# Mutating a nanobody against thioredoxin TrxA

The nanobody covers a surface of thioredoxin TrxA from Jimgerdemannia flammicorona that comprises an acidic helix, the loops flanking it and a neighbouring strand. Nothing here has been assayed: all structures and all effects on binding are model predictions.

Target sequence: MASLATARAGWLAARSNAVIGYDKSFTFPKPTTKQLNMPLQRPVNLDEFNELINGDKLVVVDFFATWCGPCQVISPKFEGFSNEEDYSNVIFVKIDVDEVQDVSEAMNIRAMPTFLAFRNGQRLGEVVGANVAKLQDLIKSNL

Starting nanobody sequence: EVQLVESGGGVVQPGGSLRLSCVASRIPLSKGSNAWYRQTPGNQRDWLATIFRYGFQRYADSVKGRFTVSRDNAKNTVYLQMNSLRPEDTALYYCRDSRNGYWGQGTLVTVSS

The two are predicted to dock like this:
């Protein structure tokens, strides 16, 4: 499946002895060019999840299952929000509850879809069910 | 077997800079997520920064704008560039492979005077 391939040539400044014909960066610096929106994130365990939610940006999480019909219906809308310019500073995360069980258990997920919002590790709100209007309100009210 | 080895710690004055390195053996850092944590005596380890396997980076508020995480896949090394250091940054600094759960041994950073 298409991966989130963000491993681009790194960046520059301090090393001697230019490697001619390449980007002058000799490490993988964070991108300095402001991207329109951040890629959708798919952490694989609780540690990566916690590292995503513990920063200063709003994080919105879609807990879903592949067998969940309502999840499949709302998923394109969730993904659409992740590409909206107004949400360019929001981190959108998807968690398959069957594949990433340590996260779904730690977050006490009991119905799908469930959407959670976080900032600085703090749970800001929840939407249970495939309700686009409530999901949009969850995002907007916590910007 | 699998090892993460931090280096670059030391004593520095307030306002100074240090660059920490974490070299991995027997595990490719490019396929995981690599984090820095720090710990003061009597406290839990505090998350500082993570570089995820596709280059996406996250920072704790306490270090945002002062610390930069980076990775050199050819050297299997992750770095933490620490600028504008303060006395409260004094701690043991740990490298972590967050995907697979490995920790380094820690390197001491002391910001004093």
């Amino acid at each position: 499946m298409a991966s989130l391939a963000t491993a681009r040539a790194g960046w520059l400044a301090a090393r001697s002895n230019a490697v001619i014909g390449y980007d002058k960066s000799f490490t993988f610096p964070k991108p300095t060019t402001k991207q329109l929106n951040m890629p959708l994130q798919r952490p694989v365990n609780l540690d990566e999840f916690n590292e995503l939610i513990n920063g200063d940006k709003l994080v919105v999480v879609d807990f879903f299952a592949t067998w969940c019909g309502p999840c499949q219906v709302i998923s394109p809308k969730f993904e659409g929000f992740s590409n909206e310019e107004d949400y360019s500073n929001v981190i959108f995360v998807k968690i398959d509850v069957d594949e990433v069980q340590d996260v779904s258990e730690a977050m006490n997920i009991r119905a799908m879809p469930t959407f959670l919002a976080f900032r600085n590790g703090q749970r800001l709100g929840e939407v249970v069910g495939a309700n686009v209007a409530k999901l949009q309100d969850l995002i907007k009210s916590n910007l | 077997e699998v090892q993460l080895v931090e280096s670059g710690g030391g004593v520095v004055q307030p306002g100074g800079s240090l660059r920490l390195s974490c070299v991995a053996s027997r595990i490719p850092l490019s396929k995981g997520s690599n984090a820095w944590y720090r710990q003061t005596p009597g406290n839990q380890r505090d998350w500082l920064a993570t570089i995820f396997r596709y280059g996406f980076q996250r920072y704790a508020d306490s270090v945002k704008g002062r610390f930069t995480v980076s990775r050199d896949n050819a050297k299997n090394t992750v770095y933490l560039q620490m600028n504008s250091l303060r006395p409260e940054d004094t701690a043991l600094y740990y490298c972590r492979d967050s995907r697979n759960g490995y920790w380094g041994q820690g390197t001491l950073v002391t910001v004093s005077s």

Numbering is sequential along each chain. The target helix presents Asp47, Glu48 and Glu51, while Leu52 forms a nonpolar patch with Met38 from a loop and Ile91 from the strand. The binder meets this surface with all three complementarity-determining regions (CDRs) and part of its framework. Each trial mutates the incumbent, the best design so far, and is compared with it.

## Trial 1

With S98E, predicted binding weakens sharply. Binder Ser98, in CDR3, hydrogen-bonds to target Glu51 and, through its backbone, to target Asn45. The variant has no reliable pose. Glutamate probably fits poorly because it replaces a small hydrogen-bond donor with a negative charge beside an acidic helix. The starting design remains the incumbent.

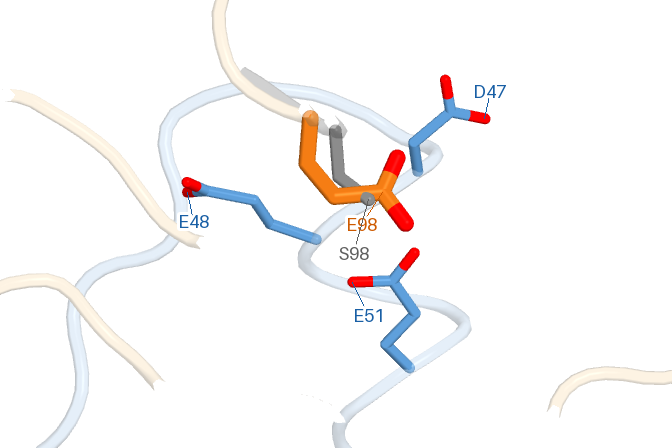
S98E on the incumbent's pose near target Asp47, Glu48 and Glu51, with the old side chain gray, the new one orange and target residues blue. Only one of the repeated predictions is pictured each time, with dashes for its possible hydrogen bonds; the description keeps to bonds found in a majority of the models.

## Trial 2

The variant carrying S33A, F52V and F56H is predicted to associate far less readily than the incumbent. Binder Ser33, in CDR1, hydrogen-bonds to target Glu48. In CDR2, Phe52 rests against target Glu48 and Leu52, and Phe56 against Met38, Gln41, Leu52 and Ile91. The mutations remove a hydroxyl and reduce the nonpolar surface, and no dependable pose results. Any of them could be responsible, and none is kept.

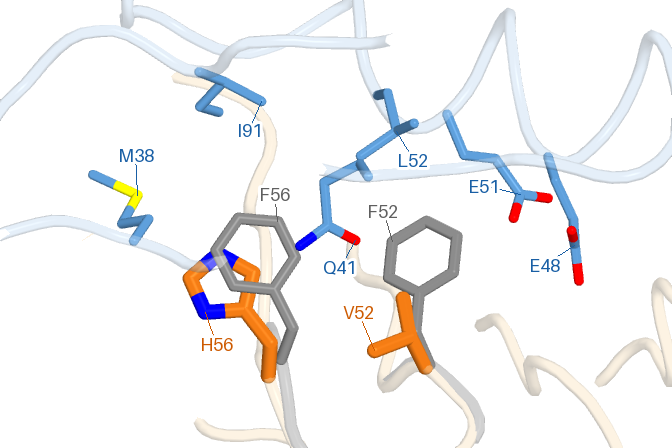
F52V and F56H on the incumbent's pose, with target Met38, Glu48, Leu52 and Ile91.

## Trial 3

Under S33T, the modelled interaction with the target is essentially unaffected. The pose shifts, but binder Thr33 lies against target Glu48 and hydrogen-bonds to it as serine does. Retaining the hydroxyl plausibly preserves the contact, with no evident benefit from the added methyl. The incumbent keeps Ser33.

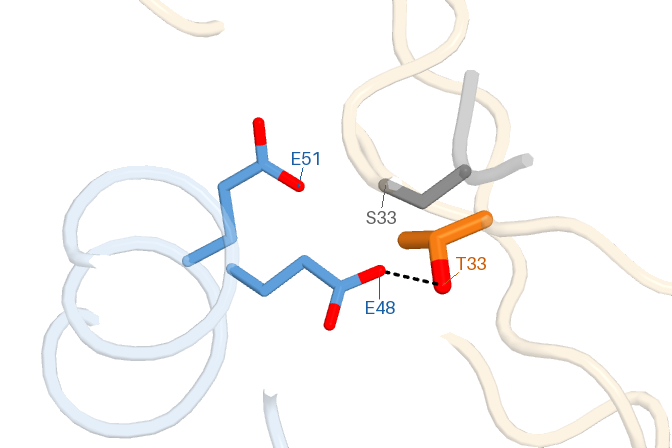
S33T beside target Glu48 and Glu51.

## Trial 4

Taken together, T50I, Y59K and S98T are a large predicted loss for binding. Binder Thr50 and Ser98 both hydrogen-bond to target Glu51, whereas Tyr59 only grazes target Gly55 and Asp56. Isoleucine cannot supply the hydroxyl of Thr50, and a branched threonine may crowd position 98. The model cannot place the variant with confidence, and the individual effects are unresolved. The incumbent stands.

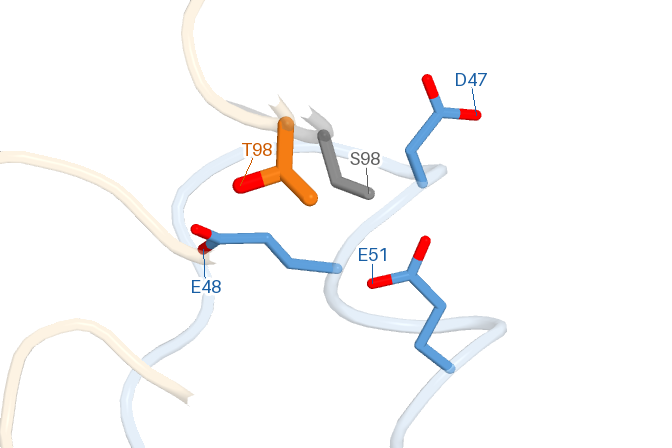
S98T on the incumbent's pose, near target Asp47, Glu48 and Glu51.

## Trial 5

Q57W, within CDR2, is predicted to disfavor binding. Binder Gln57 makes no persistent contact with the target, yet the tryptophan variant lacks a trustworthy pose. No lost contact accounts for this, although a bulky ring might disturb the neighbouring binder residues Phe56 and Arg58. The mutation is dropped.

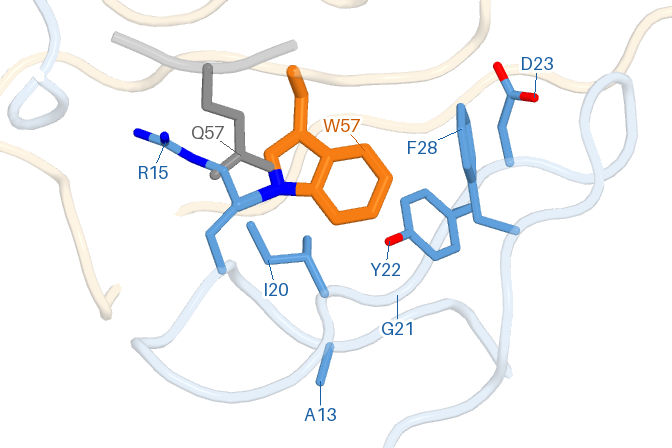
Q57W with target residues including Ile20, Tyr22 and Phe28.

## Trial 6

When Y54T, Q57R and S98N are tried together, binding drops steeply, per the model. Binder Tyr54 only brushes target Leu4 and Thr6, and Gln57 has no regular partner. Ser98 is the only one of the three with hydrogen bonds to the target, making its replacement a plausible but unproven cause. No reliable pose emerges, and the incumbent is unchanged.

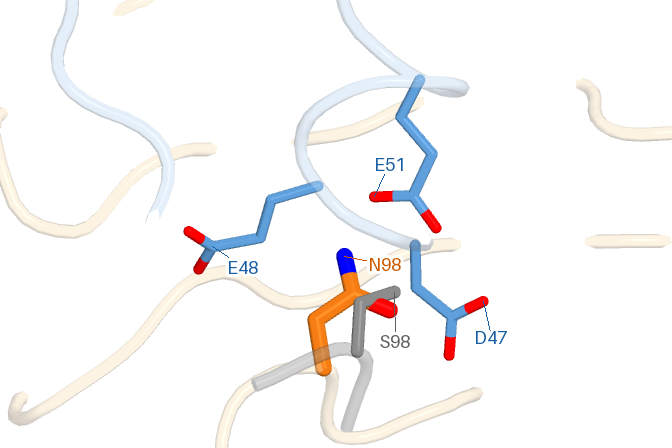
S98N on the incumbent's pose, beside target Asp47, Glu48 and Glu51.

## Trial 7

With Y54N, predicted binding improves greatly. In CDR2, binder Tyr54 skims target Leu4 and Thr6, whereas asparagine lightly touches target Pro39 and Gln41. Such marginal contacts do not explain the size of the gain. One possibility is that a small polar residue at the rim lets the loop settle better than an aromatic ring does. The Y54N variant becomes the incumbent.

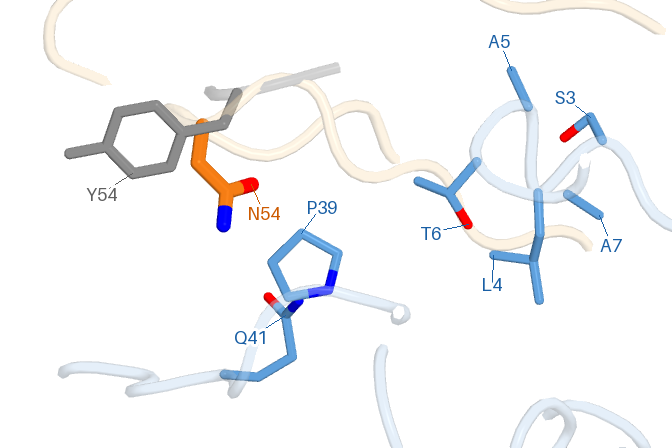
Y54N with target Leu4, Thr6, Pro39 and Gln41.

## Trial 8

The Q57H variant is expected to associate less readily than the incumbent. Neither glutamine nor histidine at binder position 57 holds a lasting contact with the target, although the pose moves. The effect may be indirect, as the contacts offer no explanation. Gln57 is retained.

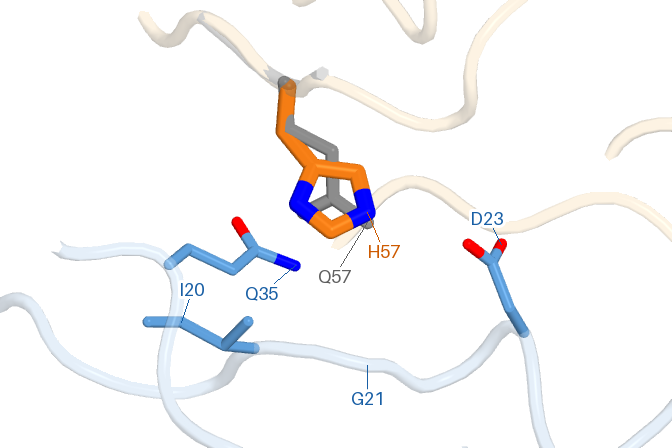
Q57H, with the old binder overlaid on the new pose, near target Ile20, Gly21, Asp23 and Gln35.

## Trial 9

Under F56E, the modelled interaction is strongly disfavored. Binder Phe56 nestles against target Met38, Gln41, Leu52 and Ile91, and the glutamate variant has no dependable pose. This single mutation isolates the importance of the position: a carboxylate is costly to remove from water and probably cannot replace a ring on this largely nonpolar patch. The incumbent keeps Phe56.

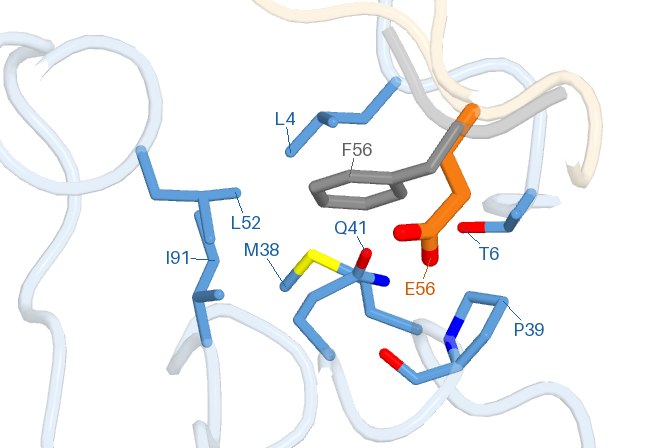
F56E on the incumbent's pose, with target Met38, Gln41, Leu52 and Ile91.

## Trial 10

In the model, the combination of F56Q, Q57T and Y59H is a large loss for binding. Binder Gln57 has no stable contact and Tyr59 merely grazes target Gly55, so the main contact at stake is that of Phe56 with the nonpolar patch. The variant cannot be placed reliably. This agrees with a need for a hydrophobic residue at 56, though the other mutations may contribute. All three are discarded.

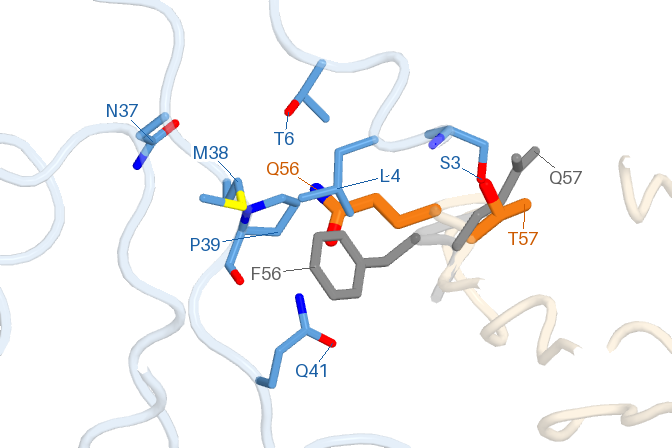
F56Q and Q57T on the incumbent's pose, near target Met38, Pro39 and Gln41.

## Trial 11

Q57E, in CDR2, has a roughly neutral influence on predicted binding. Like glutamine, glutamate at binder position 57 forms no steady contact. Elsewhere, binder Lys64 comes near the similarly charged target Lys57, without an evident net cost. Position 57 appears to tolerate a side chain shaped like glutamine better than the rings of tryptophan or histidine. The incumbent is unchanged.

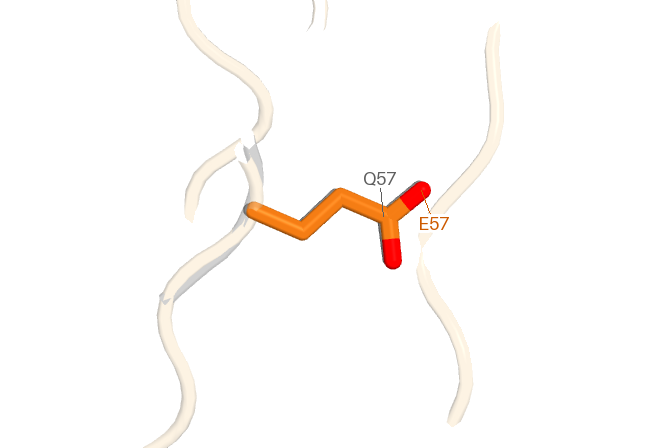
Q57E, with the old binder overlaid on the new pose and no target residue close enough to be drawn.

## Trial 12

When S33T, F52W and S98P are combined, computed binding falls sharply. Binder Ser33 hydrogen-bonds to target Glu48, Phe52 lies on Glu48, Glu51 and Leu52, and Ser98 bonds to Asn45 and Glu51. The variant yields no convincing pose. S33T alone is tolerated in the starting design, so suspicion falls on the larger tryptophan and on proline, which lacks both a hydroxyl and a backbone NH. None is carried forward.

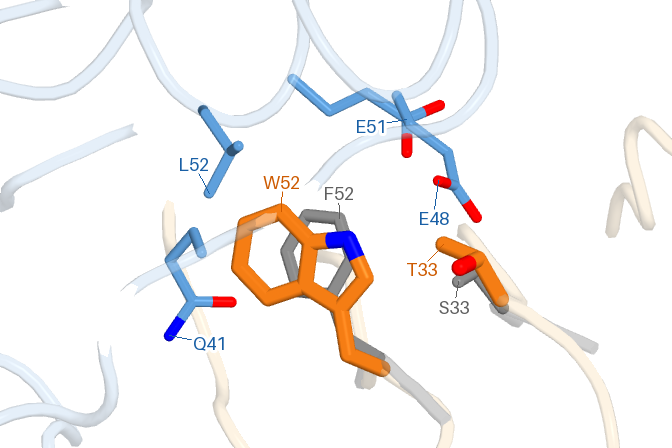
F52W and S33T on the incumbent's pose, with target Gln41, Glu48, Glu51 and Leu52.

## Trial 13

With F52K, N54H and F56A, predicted binding weakens greatly. Binder Phe52 and Phe56 both cover target Leu52, while binder Asn54 only skims target Pro39 and Gln41. No reliable pose remains. Lysine might seem suited to the acidic helix, but any attraction appears insufficient in a variant that loses both phenyl rings and also alters position 54. The incumbent stands.

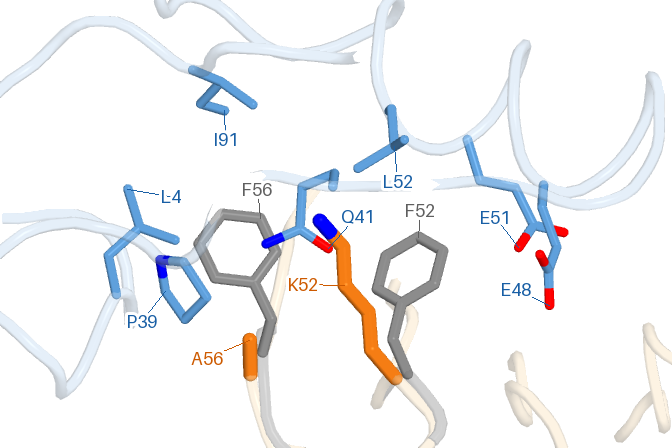
F52K and F56A on the incumbent's pose, with target Glu48, Glu51, Leu52 and Ile91.

## Trial 14

The variant with F52Y, F56I and R96Y is predicted to associate less readily than the incumbent. It adopts a different pose, in which binder Tyr52 leaves the helix to lie against and hydrogen-bond with target Asp98. Binder Ile56 has no steady partner. In CDR3, the salt bridge from Arg96 to target Asp47 gives way to glancing contacts of Tyr96 with target Arg42, Phe64 and Thr66. The new contacts apparently fail to compensate for the old, and the set is rejected.

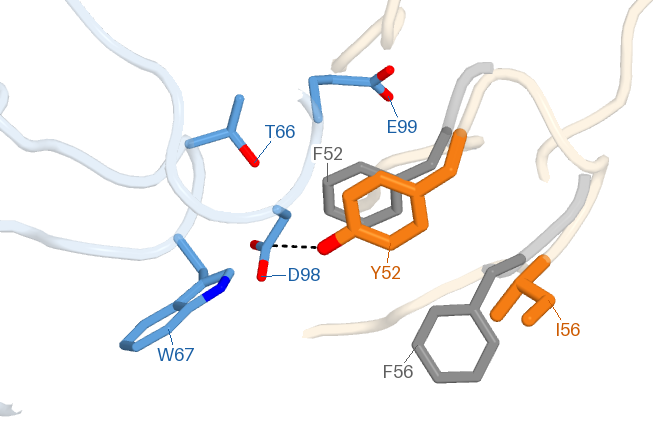
F52Y and F56I, with the old binder overlaid on the new pose, near target Thr66, Trp67, Asp98 and Glu99.

## Trial 15

Under Q57R, R58M and R99G, the modelled interaction is disfavored. Binder Arg57 finds no lasting partner. Met58 lies against target Gly55 and Ile91 but lacks the hydrogen bond that Arg58 makes to the target Leu52 backbone. Gly99 hydrogen-bonds through its backbone to target Asn45 and Glu48, but forfeits the packing of Arg99 on Val44 and Glu48 and its salt bridge to Glu48.

Binder Phe52 also loses target Glu48, Phe56 loses Leu52, and Lys64 approaches target Lys57. A new salt bridge from binder Arg53 to target Glu48 seems insufficient to offset these changes. The incumbent is retained.

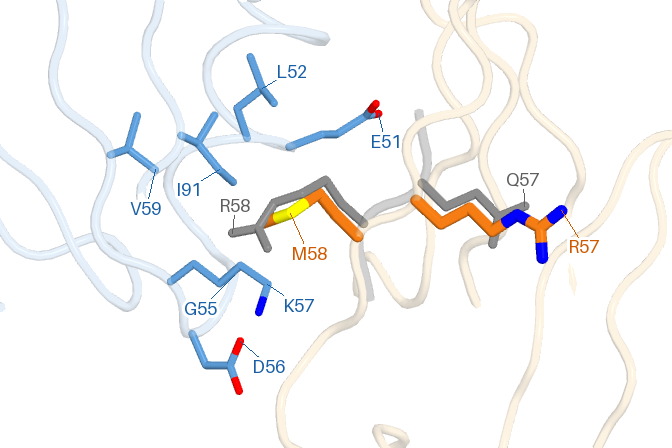
R58M and Q57R with target Leu52, Gly55 and Ile91.

## Trial 16

Together, S33T, F52E and R58S amount to a large predicted loss for binding. Threonine can preserve the bond from binder position 33 to target Glu48. However, Glu52 would put a negative charge where Phe52 meets target Glu48 and Glu51, and Ser58 may be too short to reach the target Leu52 backbone as Arg58 does. With no dependable pose, these explanations remain inferences. The mutations are not kept.

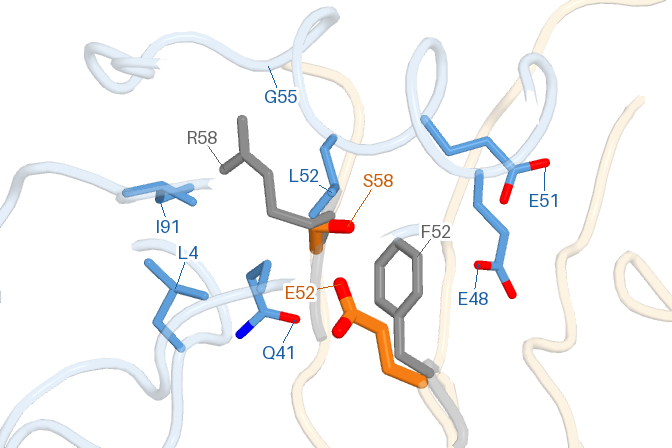
R58S and F52E on the incumbent's pose, with target Glu48, Glu51, Leu52 and Ile91.

## Trial 17

P28D and K31S in CDR1, with R58N in CDR2, are predicted to favor binding strongly. Binder positions 28 and 31 have no persistent target contact before or after. Asn58 gives up the packing of Arg58 on target Leu52 and Ile91, but hydrogen-bonds to the backbone of Glu51 as well as Leu52. In the binder framework, Tyr37 gains packing on target Glu51 and Trp47 on Gly55, while Lys64 nears target Lys57. Binder Phe52 loses contact with target Glu48.

A compact amide may seat the binder more closely on the helix, but the CDR1 mutations could also help by changing loop shape or lowering positive charge. All three pass into the new incumbent.

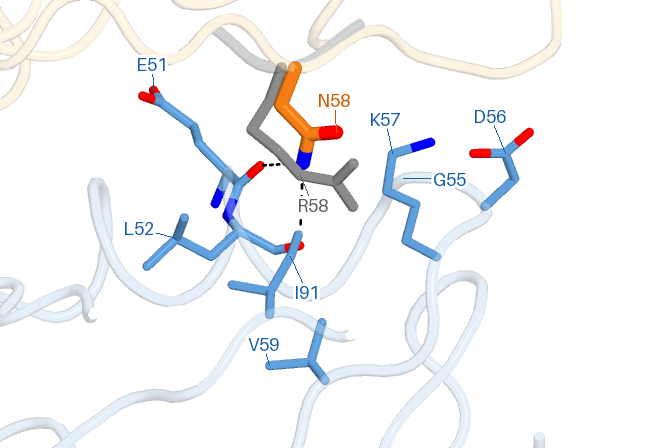
R58N with target Glu51, Leu52, Gly55 and Ile91.

## Trial 18

When A35H, S98T and R99K are tried together, binding drops steeply, per the model. Binder Ala35 grazes target Glu51, so histidine may crowd the hydrogen bonds there, including that of Ser98. Lysine keeps the charge of Arg99 but may not reproduce its packing on target Val44 and its salt bridge to Glu48. No reliable pose is available to distinguish these possibilities, and the incumbent stands.

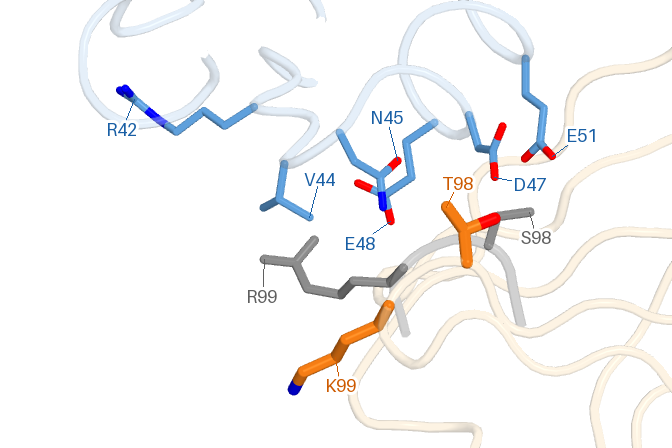
S98T and R99K on the incumbent's pose, with target Val44, Asn45, Glu48 and Glu51.

## What the predictions favor

The best design is that of trial 17, carrying P28D, K31S, Y54N and R58N. Its interface is modelled with confidence, and its predicted binding is far better than that of the starting nanobody.

Final sequence: EVQLVESGGGVVQPGGSLRLSCVASRIDLSSGSNAWYRQTPGNQRDWLATIFRNGFQNYADSVKGRFTVSRDNAKNTVYLQMNSLRPEDTALYYCRDSRNGYWGQGTLVTVSS

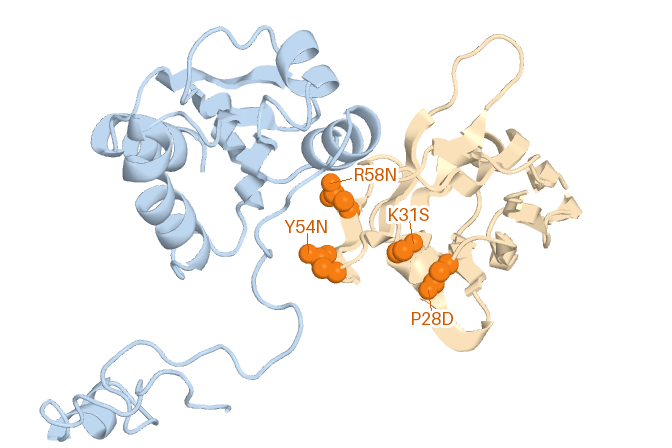
The final complex, with the target pale blue, the binder pale orange and side chains that differ from the start as orange spheres.

The predictions favor hydrogen-bond donors and positive charges along the target's acidic helix. Binder Tyr37, Thr50 and Ser98 converge on target Glu51, and serine or threonine at 33 serves Glu48. Binder Arg96 and Arg99 pair with target Asp47 and Glu48, while the backbone at 98 and 99 holds target Asn45. In the framework, Trp47 covers target Glu51, Asn54 and Gly55, and Lys64 pairs with target Asp56.

The nonpolar patch favors phenylalanine at binder positions 52 and 56, which together cover target Met38, Leu52 and Ile91. Asparagine is preferred to tyrosine at binder position 54. Asparagine at 58 suits the target's helix backbone, though its benefit is not separated from that of Asp28 and Ser31.

The clearest things to avoid are glutamate at binder position 56 or 98 and tryptophan or histidine at 57. More broadly, every variant that replaces binder Phe52, Phe56 or Ser98 is predicted to bind less well, although most carry other mutations too.